Shaping a Minibinder for the nem Operon Repressor

How can a small protein hold on to a surface that is partly oily, partly polar and partly charged? This site mixes exposed rings with small side chains and flexible, positively charged ones. A partner has to cover the nonpolar parts without stranding polar groups away from water.

The target is a TetR/AcrR family transcriptional repressor of the nem operon, from Gammaproteobacteria: MNNTAERILDIAERLIRSRGYQGFAFREIAEIIGIKSASIHYHFPAKKDLVEAVMKRYLARFELALNNLDSQPGTPLQRAERYMNMYREEITSHRTMTLCMMLGADIEILPDSVVSSLKNFYRLNLDWIGKIILNMASSLSRDEQGKIAAQILASLNGAMIGARALDDMAYFDHVAEGVSVRLRALVH

The starting design is a 64-residue minibinder: MKIRRIFISEKDIVKALDKYLESDDYEFESAGVITRGGDDRYRAYYFKDKNGDIVELNRLLPKQ

A model of the two together, with the target as the first chain:
């Protein structure tokens, strides 16, 4: 059962993914749903409150998705490949850029609470990738582990942008294959 | 700059918001939470008119 607050969050997330933080107004969401703007302000007093709620909901769902990856059987490399496929599906299923990539481009105008949520998103990803690297190559220093994790995350983010710009998911798949090759080399 | 503070019941807040949101005389500016006398917390909505004066709509929040 969807309530009005959840419907508002669904529309806001979609608009952020396509237009960014500044690209929508409450009146537009109200029109799409068929409610008054006042009803949106009742649930989410200002835009910052709505976007913070979108981010909190997204982060909770993303953390659950990472936990599900951890619960599945397989090698660390297989888990990494499922993780990369999660990002692949993020852009193919929505046909938009991801929420966090769109907000990251707007970082200078974001409210502090939204910036904090974005930082938490990055930390979740870097920590998760770092765990995979540690499981594959426990002799690496924390500094080396962090550098590799940052390179992997940055390459996936760039692959999403490039695949969309080229209208060609093969671009993403080439980058993901390179990540898999790099991770396999850590074992040796 | 002048601030006119209005206190609205829970049942009337959506109608009050609608009045100011639909008026050509006002533009929604921001919202926040304010604690006033005692420990009563209010949801405050701020609307600015063409002169820069503010209307502050206040809805009492449940105690935490």
């Amino acid at each position: 059962m969807n309530n009005t607050a959840e419907r508002i969050l669904d529309i806001a997330e979609r608009l952020i993914r396509s237009r960014g933080y500044q690209g929508f107004a409450f009146r537009e969401i109200a029109e799409i749903i068929g409610i008054k703007s006042a009803s949106i302000h009742y649930h989410f007093p200002a835009k910052k409150d709505l976007v913070e709620a979108v981010m909190k909901r997204y982060l909770a769902r993303f953390e659950l998705a990472l936990n599900n990856l951890d619960s599945q059987p397989g090698t660390p490399l297989q888990r990494a490949e499922r993780y990369m496929n999660m990002y692949r599906e993020e852009i193919t299923s929505h046909r938009t850029m991801t929420l966090c990539m769109m907000l990251g481009a707007d970082i200078e105008i974001l409210p502090d609470s939204v910036v904090s949520s974005l930082k938490n998103f990055y930390r979740l990803n870097l920590d998760w990738i770092g765990k995979i690297i540690l499981n594959m190559a426990s002799s690496l220093s924390r500094d080396e582990q962090g550098k590799i994790a940052a390179q992997i995350l940055a390459s996936l983010n760039g692959a999403m942008i490039g695949a969309r710009a080229l209208d060609d998911m093969a671009y993403f798949d080439h980058v993901a294959e390179g990540v898999s090759v790099r991770l396999r080399a850590l074992v040796h | 700059m002048k601030i006119r503070r209005i206190f609205i019941s829970e049942k009337d807040i959506v109608k009050a918001l609608d009045k100011y949101l639909e008026s050509d005389d006002y533009e929604f500016e921001s919202a926040g939470v304010i604690t006033r006398g005692g420990d009563d917390r209010y949801r405050a909505y701020y609307f600015k008119d063409k002169n820069g004066d503010i209307v502050e709509l206040n809805r009492l929040l449940p105690k935490q």

On the target, Arg27, Ser37, Ala38, Ser39, His41 and Tyr42 lie in helices, and Lys36, Pro45 and Ala46 in loops. The binder faces them with its first helix and several strands. All structures and outcomes here are computed, and none has been checked by experiment. Each round changes the best design so far, called the template, and is compared with it.

Do Ile13 to Tyr, Asp18 to Asn and Tyr45 to Glu give the target a stronger predicted partner than the template?

Result: No, a far weaker one, with no reliable placement. In the template, the binder's helix sets Ile13 against target Tyr42 and pairs Asp18 with target Lys36. Binder Tyr45, on the third strand, lies against target His41 and Pro45 and hydrogen-bonds to the His41 backbone. Added bulk, a lost salt bridge or a charge replacing the ring could each be responsible.

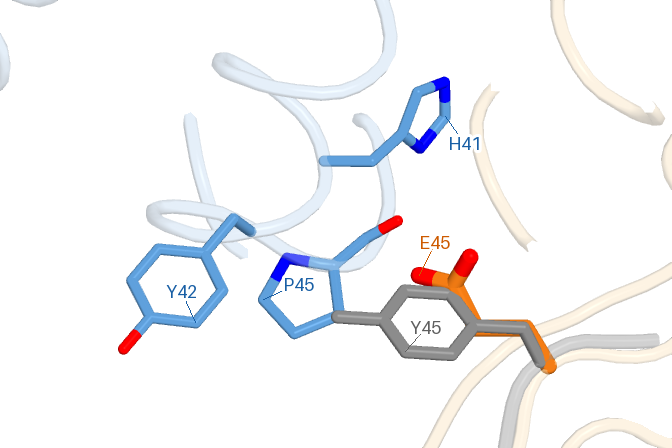
Tyr45 to Glu is overlaid on the template's pose near target His41, Tyr42 and Pro45, with the old side chain gray, the new one orange and target residues blue. Only one of the repeated predictions is pictured each time, with dashes for its possible hydrogen bonds; a bond that most other predictions lack is treated as absent in the text.

Is Arg43 to Phe predicted to help or harm binding?

Result: It harms, severely. Binder Arg43, on the third strand, rests against target Pro45, but the variant cannot be docked with confidence. Aromatic rings often suit proline, so the contacts do not explain this; perhaps the spot needs a flexible, polar side chain.

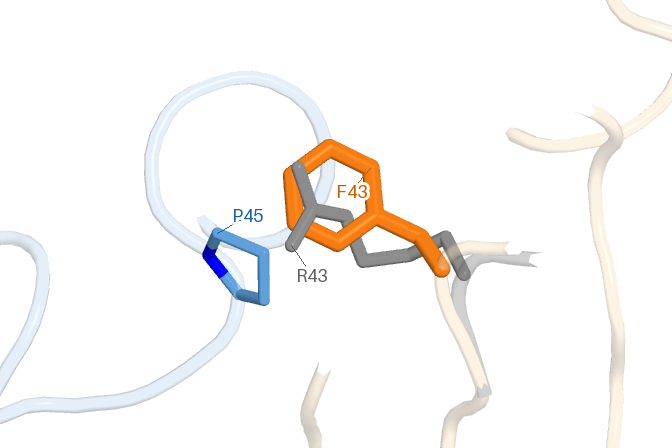
Arg43 to Phe is shown beside target Pro45.

What is the modelled consequence for binding of Glu10 to Tyr, Leu21 to Ala and Arg59 to Lys?

Result: Decline, and a steep one, leaving the complex uncertain. The template's Glu10, in the helix, hydrogen-bonds to target Tyr42, which Arg59 on the fourth strand also touches. Binder Leu21 covers target Ser37, Ala38 and His41, and its backbone hydrogen-bonds to Arg27. Alanine would cover less, though the other changes may matter as much.

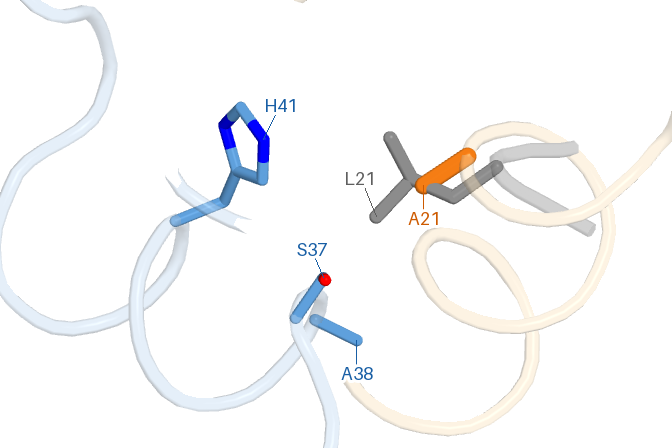
Leu21 to Ala is overlaid on the template's pose near target Ser37, Ala38 and His41.

After Glu10 to Asp, Leu21 to His and Arg59 to Lys, does predicted binding go down?

Result: Yes, a long way, and no dependable arrangement emerges. The shorter aspartate may not reach target Tyr42, while histidine puts a polar ring where leucine covers target Ala38. Lysine at binder position 59 is shared with the previous round but is never tried alone.

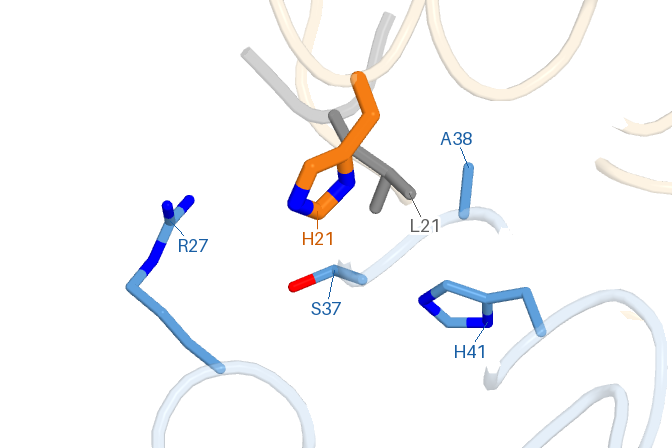
Leu21 to His is shown with target Arg27, Ser37, Ala38 and His41.

Suppose Glu10 to Tyr, Asp18 to Val and Tyr45 to His are swapped in. Is that a predicted upgrade?

Result: No, a major downgrade, with the binder's position unresolved. Valine cannot form a salt bridge with target Lys36, and tyrosine removes the carboxylate that meets target Tyr42. Histidine keeps a ring but probably lacks the reach to the target's His41 backbone.

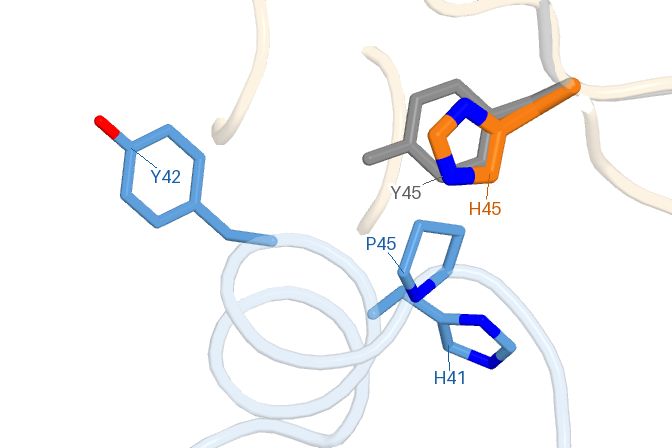
Tyr45 to His is overlaid on the template's pose near target His41, Tyr42 and Pro45.

Is the computed effect of Glu10 to Leu, Asp18 to Phe and Ala31 to Asp on affinity enhancing, neutral or detrimental?

Result: Strongly detrimental, without a trustworthy complex. Two acids that engage target Tyr42 and Lys36 become oily. Meanwhile binder Ala31, on the second strand against target Pro45, gains a charge. Each change plausibly mismatches its surroundings, but their effects cannot be separated.

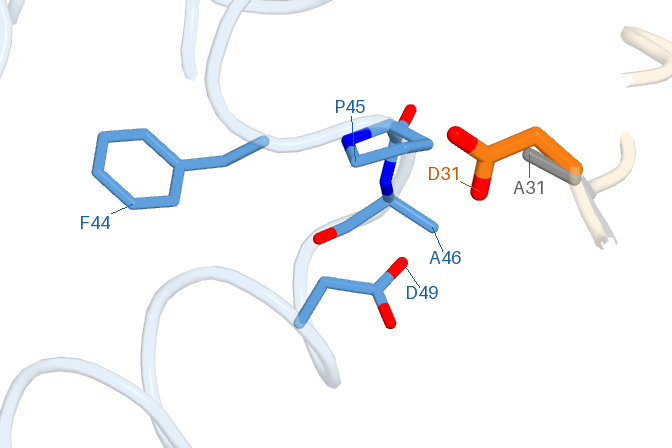
Ala31 to Asp is overlaid on the template's pose near target Phe44, Pro45, Ala46 and Asp49.

Does Tyr45 to Met give the target a stronger predicted partner?

Result: No, a much weaker one that finds no convincing fit. This lone change shows how sensitive the position is. Methionine is hydrophobic, but it offers neither a flat face for target His41 and Pro45 nor a hydroxyl for the His41 backbone.

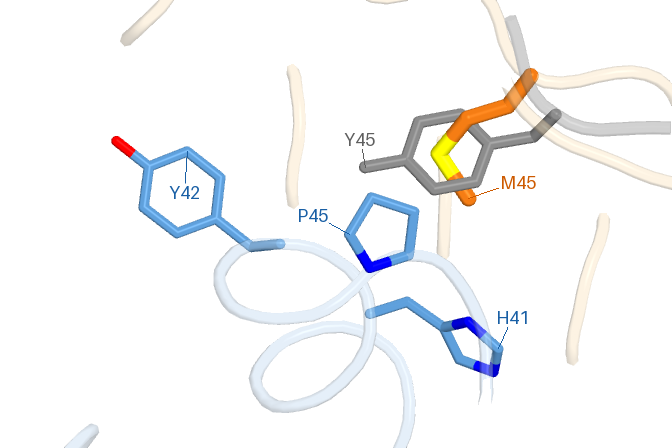
Tyr45 to Met is shown with target His41, Tyr42 and Pro45.

Are Lys15 to Asp, Leu17 to Met and Arg43 to Gln expected to help or harm binding?

Result: They help, and this design becomes the template. In the binder's helix, Lys15 has no lasting target contact, whereas Asp15 forms a salt bridge with target Lys36. Leu17 touches only target Ala38, while the longer Met17 also reaches His41 and Tyr42. Binder Gln43 stays against target Pro45. Better charge pairing and broader coverage likely outweigh the loss of binder Tyr45's hydrogen bond, though no single change can be credited.

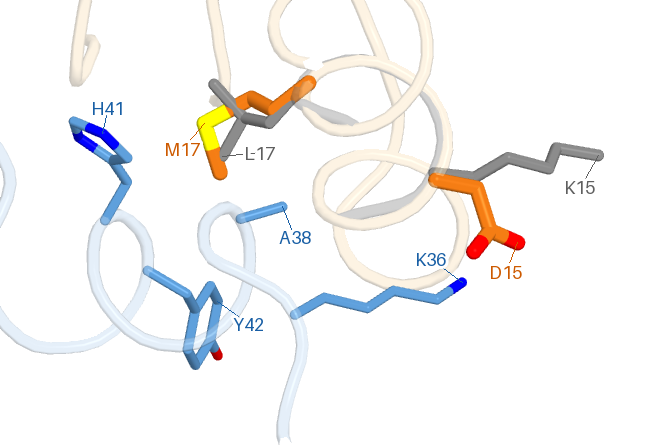
Leu17 to Met and Lys15 to Asp are shown with target Lys36, Ala38, His41 and Tyr42.

What verdict describes the predicted binding consequence of Asp15 to Phe, Glu22 to Trp and Gln43 to Phe?

Result: Decline, a large one, with no settled binding geometry. Aromatic rings replace the helix acids that pair with target Lys36 and Arg27. Phenylalanine at binder position 43 has already fared badly alone, so the lost salt bridges need not be the whole cause.

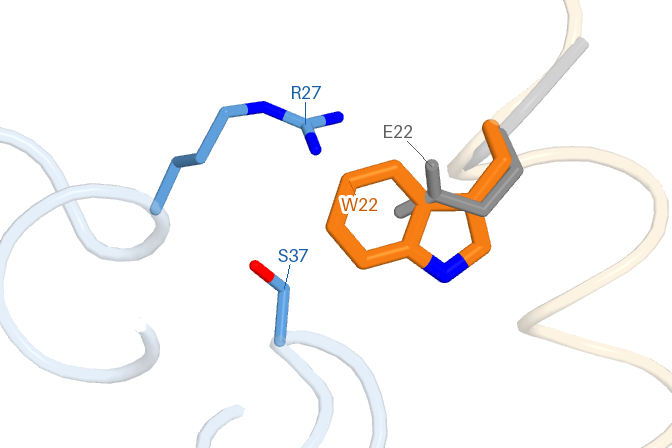
Glu22 to Trp is overlaid on the template's pose near target Arg27 and Ser37.

With Leu21 to Val, Glu22 to Asp and Arg59 to Gln, does modelled binding drop?

Result: No, it stays about level, and the template is kept. Binder Val21 still covers target Ser37, Ala38 and His41, although the backbone hydrogen bond to Arg27 goes. Asp22 retains the salt bridge to target Arg27 and adds a hydrogen bond to Ser37. Binder Gln59 only grazes target Tyr42, while Val14 picks up target Ser39. Gains and losses appear to cancel.

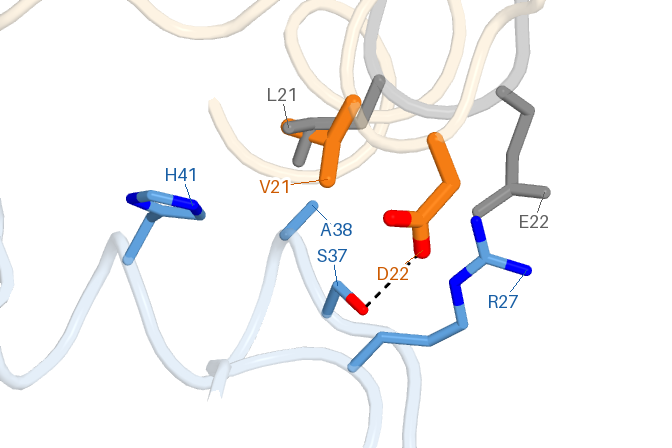
Leu21 to Val and Glu22 to Asp are shown with target Arg27, Ser37, Ala38 and His41.

Would swapping in Ile13 to Trp, Leu21 to Asn and Gln43 to Phe be a predicted upgrade?

Result: No, a heavy downgrade, and the docking is unreliable. Tryptophan may crowd target Tyr42, and asparagine brings a polar amide to the patch around target Ala38. With phenylalanine again at binder position 43, the round says little about either separately.

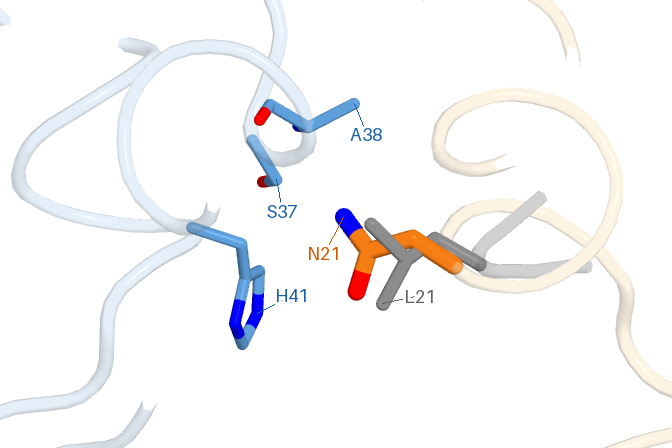
Leu21 to Asn is overlaid on the template's pose near target Ser37, Ala38 and His41.

How does Tyr45 to Arg classify for predicted affinity: enhancing, neutral or detrimental?

Result: Sharply detrimental, with no credible placement. In this template, binder Tyr45 lies against target His41 and Pro45 without its hydrogen bond, yet replacing it is still costly. That suggests the ring itself matters, and that a flexible, charged chain is a poor substitute.

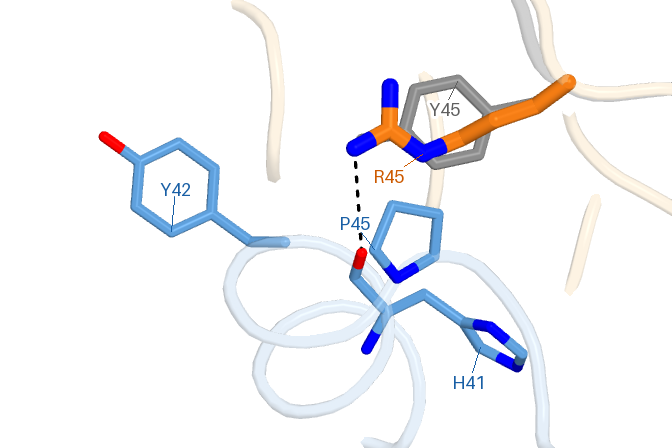
Tyr45 to Arg is shown with target His41, Tyr42 and Pro45.

Do Leu21 to Val, Glu22 to Asp and Tyr45 to Leu make a stronger partner in the model?

Result: No, a far weaker one. Binder Leu45 touches target His41 but loses Pro45. Val21 keeps its side-chain contacts and Asp22 hydrogen-bonds to target Ser37, but the salt bridges from binder positions 22 and 15 disappear. A new hydrogen bond from binder Arg59 to the target's Tyr42 backbone does not compensate. Since Val21 and Asp22 are tolerated alongside Gln59, the missing tyrosine is the likeliest cause.

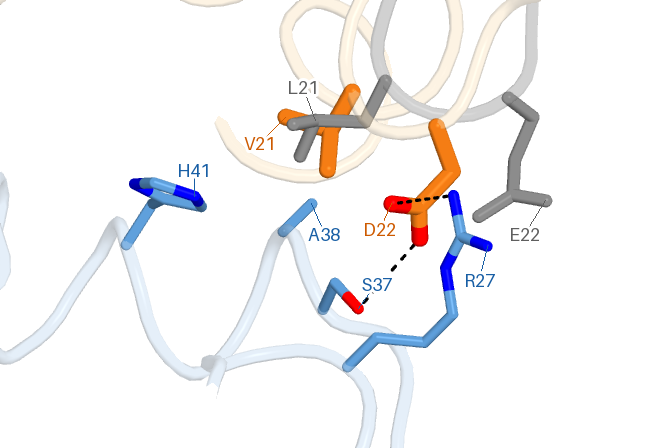
Leu21 to Val and Glu22 to Asp are drawn with target Arg27, Ser37, Ala38 and His41.

Does Arg59 to Tyr help or harm predicted binding?

Result: It helps, and the change is carried into the template. Like arginine, binder Tyr59 rests against target Tyr42, and binder Tyr45 now regains its hydrogen bond to the target's His41 backbone. A rigid ring may fit Tyr42 more snugly and steady the neighbouring strand.

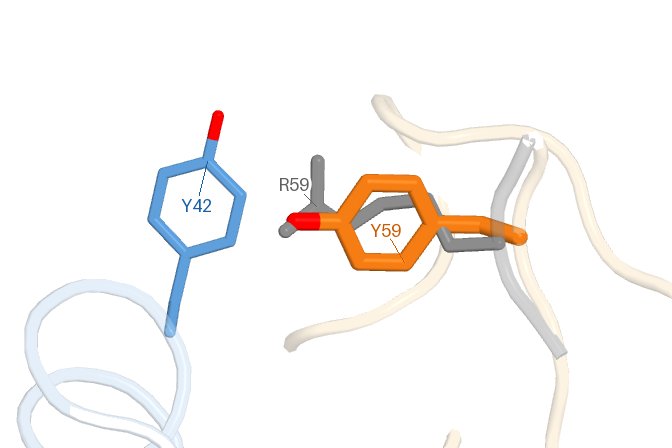
Arg59 to Tyr is shown beside target Tyr42.

What does Phe28 to Met mean for computed binding?

Result: Decline. Binder Phe28, on the second strand, spans target His41 and Ala46, while methionine holds only His41. Binder Val14 gains a contact with target Ser39, but this apparently does not make up for the broad ring's reach to the loop.

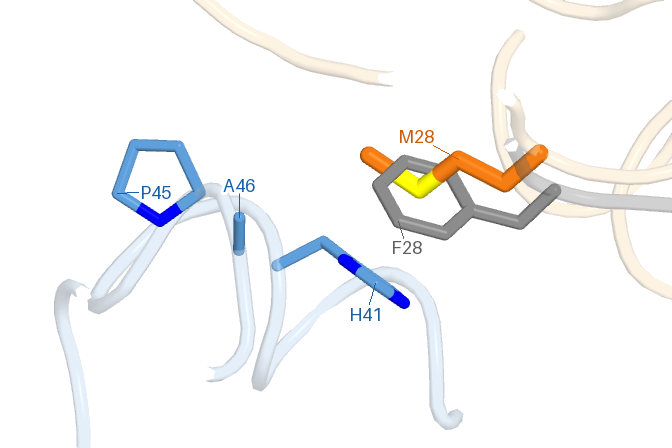
Phe28 to Met is shown with target His41, Pro45 and Ala46.

After Val14 to Ser, is binding expected to fall?

Result: Yes, steeply. Binder Val14, in the helix, nestles against target Ala38 and Tyr42, whereas serine scarcely meets Ala38 and loses Tyr42. Binder Asp15 also loses its salt bridge to target Lys36, and Met17 parts from target Tyr42. Valine's nonpolar branch seems to seat this whole stretch of helix.

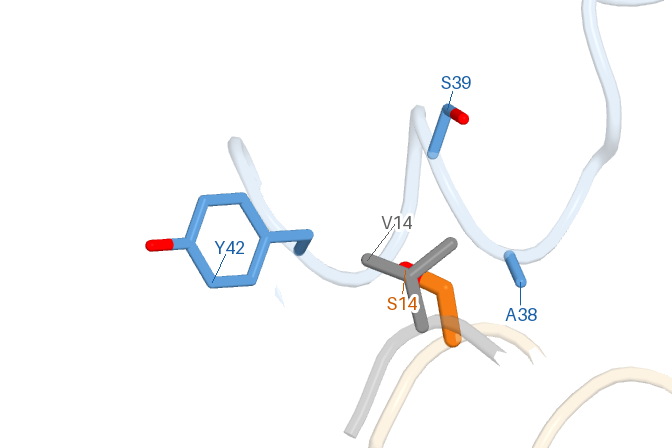
Val14 to Ser is shown with target Ala38, Ser39 and Tyr42.

If Val14 to Leu, Glu22 to Trp and Phe28 to Val go in, is the prediction an upgrade?

Result: No, a big downgrade, with the binder's orientation in doubt. Leucine may be too large for the space by target Ala38 and Tyr42. Tryptophan gives up the salt bridge to target Arg27, and valine probably cannot span target His41 and Ala46. Any of these could contribute.

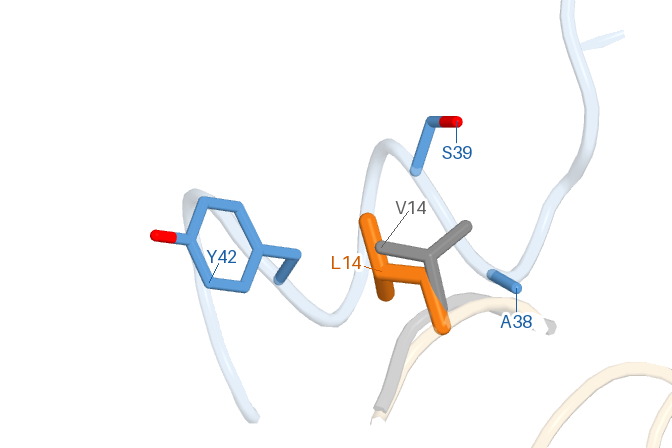
Val14 to Leu is overlaid on the template's pose near target Ala38, Ser39 and Tyr42.

Are Asp18 to Arg, Leu21 to Glu and Tyr45 to Leu enhancing, neutral or detrimental for predicted affinity?

Result: Highly detrimental, and no firm complex is modelled. Arginine puts a like charge beside target Lys36, glutamate brings a charge to the patch at target Ala38, and leucine removes the ring against target His41 and Pro45. All three are plausible liabilities.

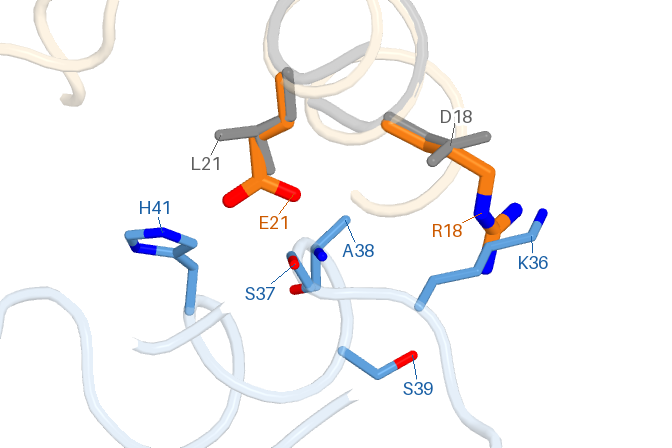
Leu21 to Glu and Asp18 to Arg are overlaid on the template's pose near target Lys36, Ser37, Ala38, Ser39 and His41.

The best design overall carries Lys15 to Asp, Leu17 to Met, Arg43 to Gln and Arg59 to Tyr. Its interface is confidently modelled, and it is predicted to bind far better than the starting design.

Its sequence is: MKIRRIFISEKDIVDAMDKYLESDDYEFESAGVITRGGDDRYQAYYFKDKNGDIVELNYLLPKQ

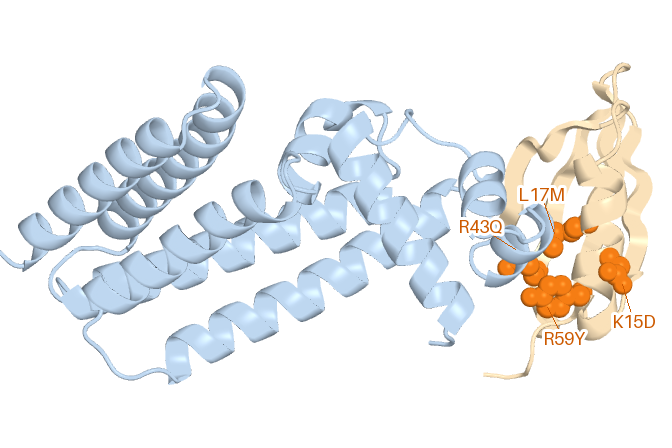
The whole final complex has the target in pale blue, the binder in pale orange and the side chains that differ from the start as orange spheres.

What, then, does this target want from a binder? The predictions favor nonpolar and aromatic cover over target Ala38, His41, Tyr42 and Pro45. The clearest evidence, from single changes, supports binder Tyr45 against His41 and Pro45, Phe28 across His41 and Ala46, Tyr59 against Tyr42, and Val14 against Ala38 and Tyr42. Binder Ile13, Met17, Ala31 and a leucine or valine at position 21 complete that surface, although they are only tested in combinations.

Around it, the predictions favor acids on the binder's helix: Asp15 and Asp18 for target Lys36, glutamate or aspartate at position 22 for target Arg27, and Glu10 to hydrogen-bond with target Tyr42. This evidence also comes from grouped changes. Binder position 43 accommodates glutamine or arginine beside target Pro45.

The predictions argue against replacing binder Tyr45 or Phe28, putting serine at position 14 or phenylalanine at 43 and, less certainly, placing polar groups at 21 or trading the helix acids for bulky hydrophobic side chains.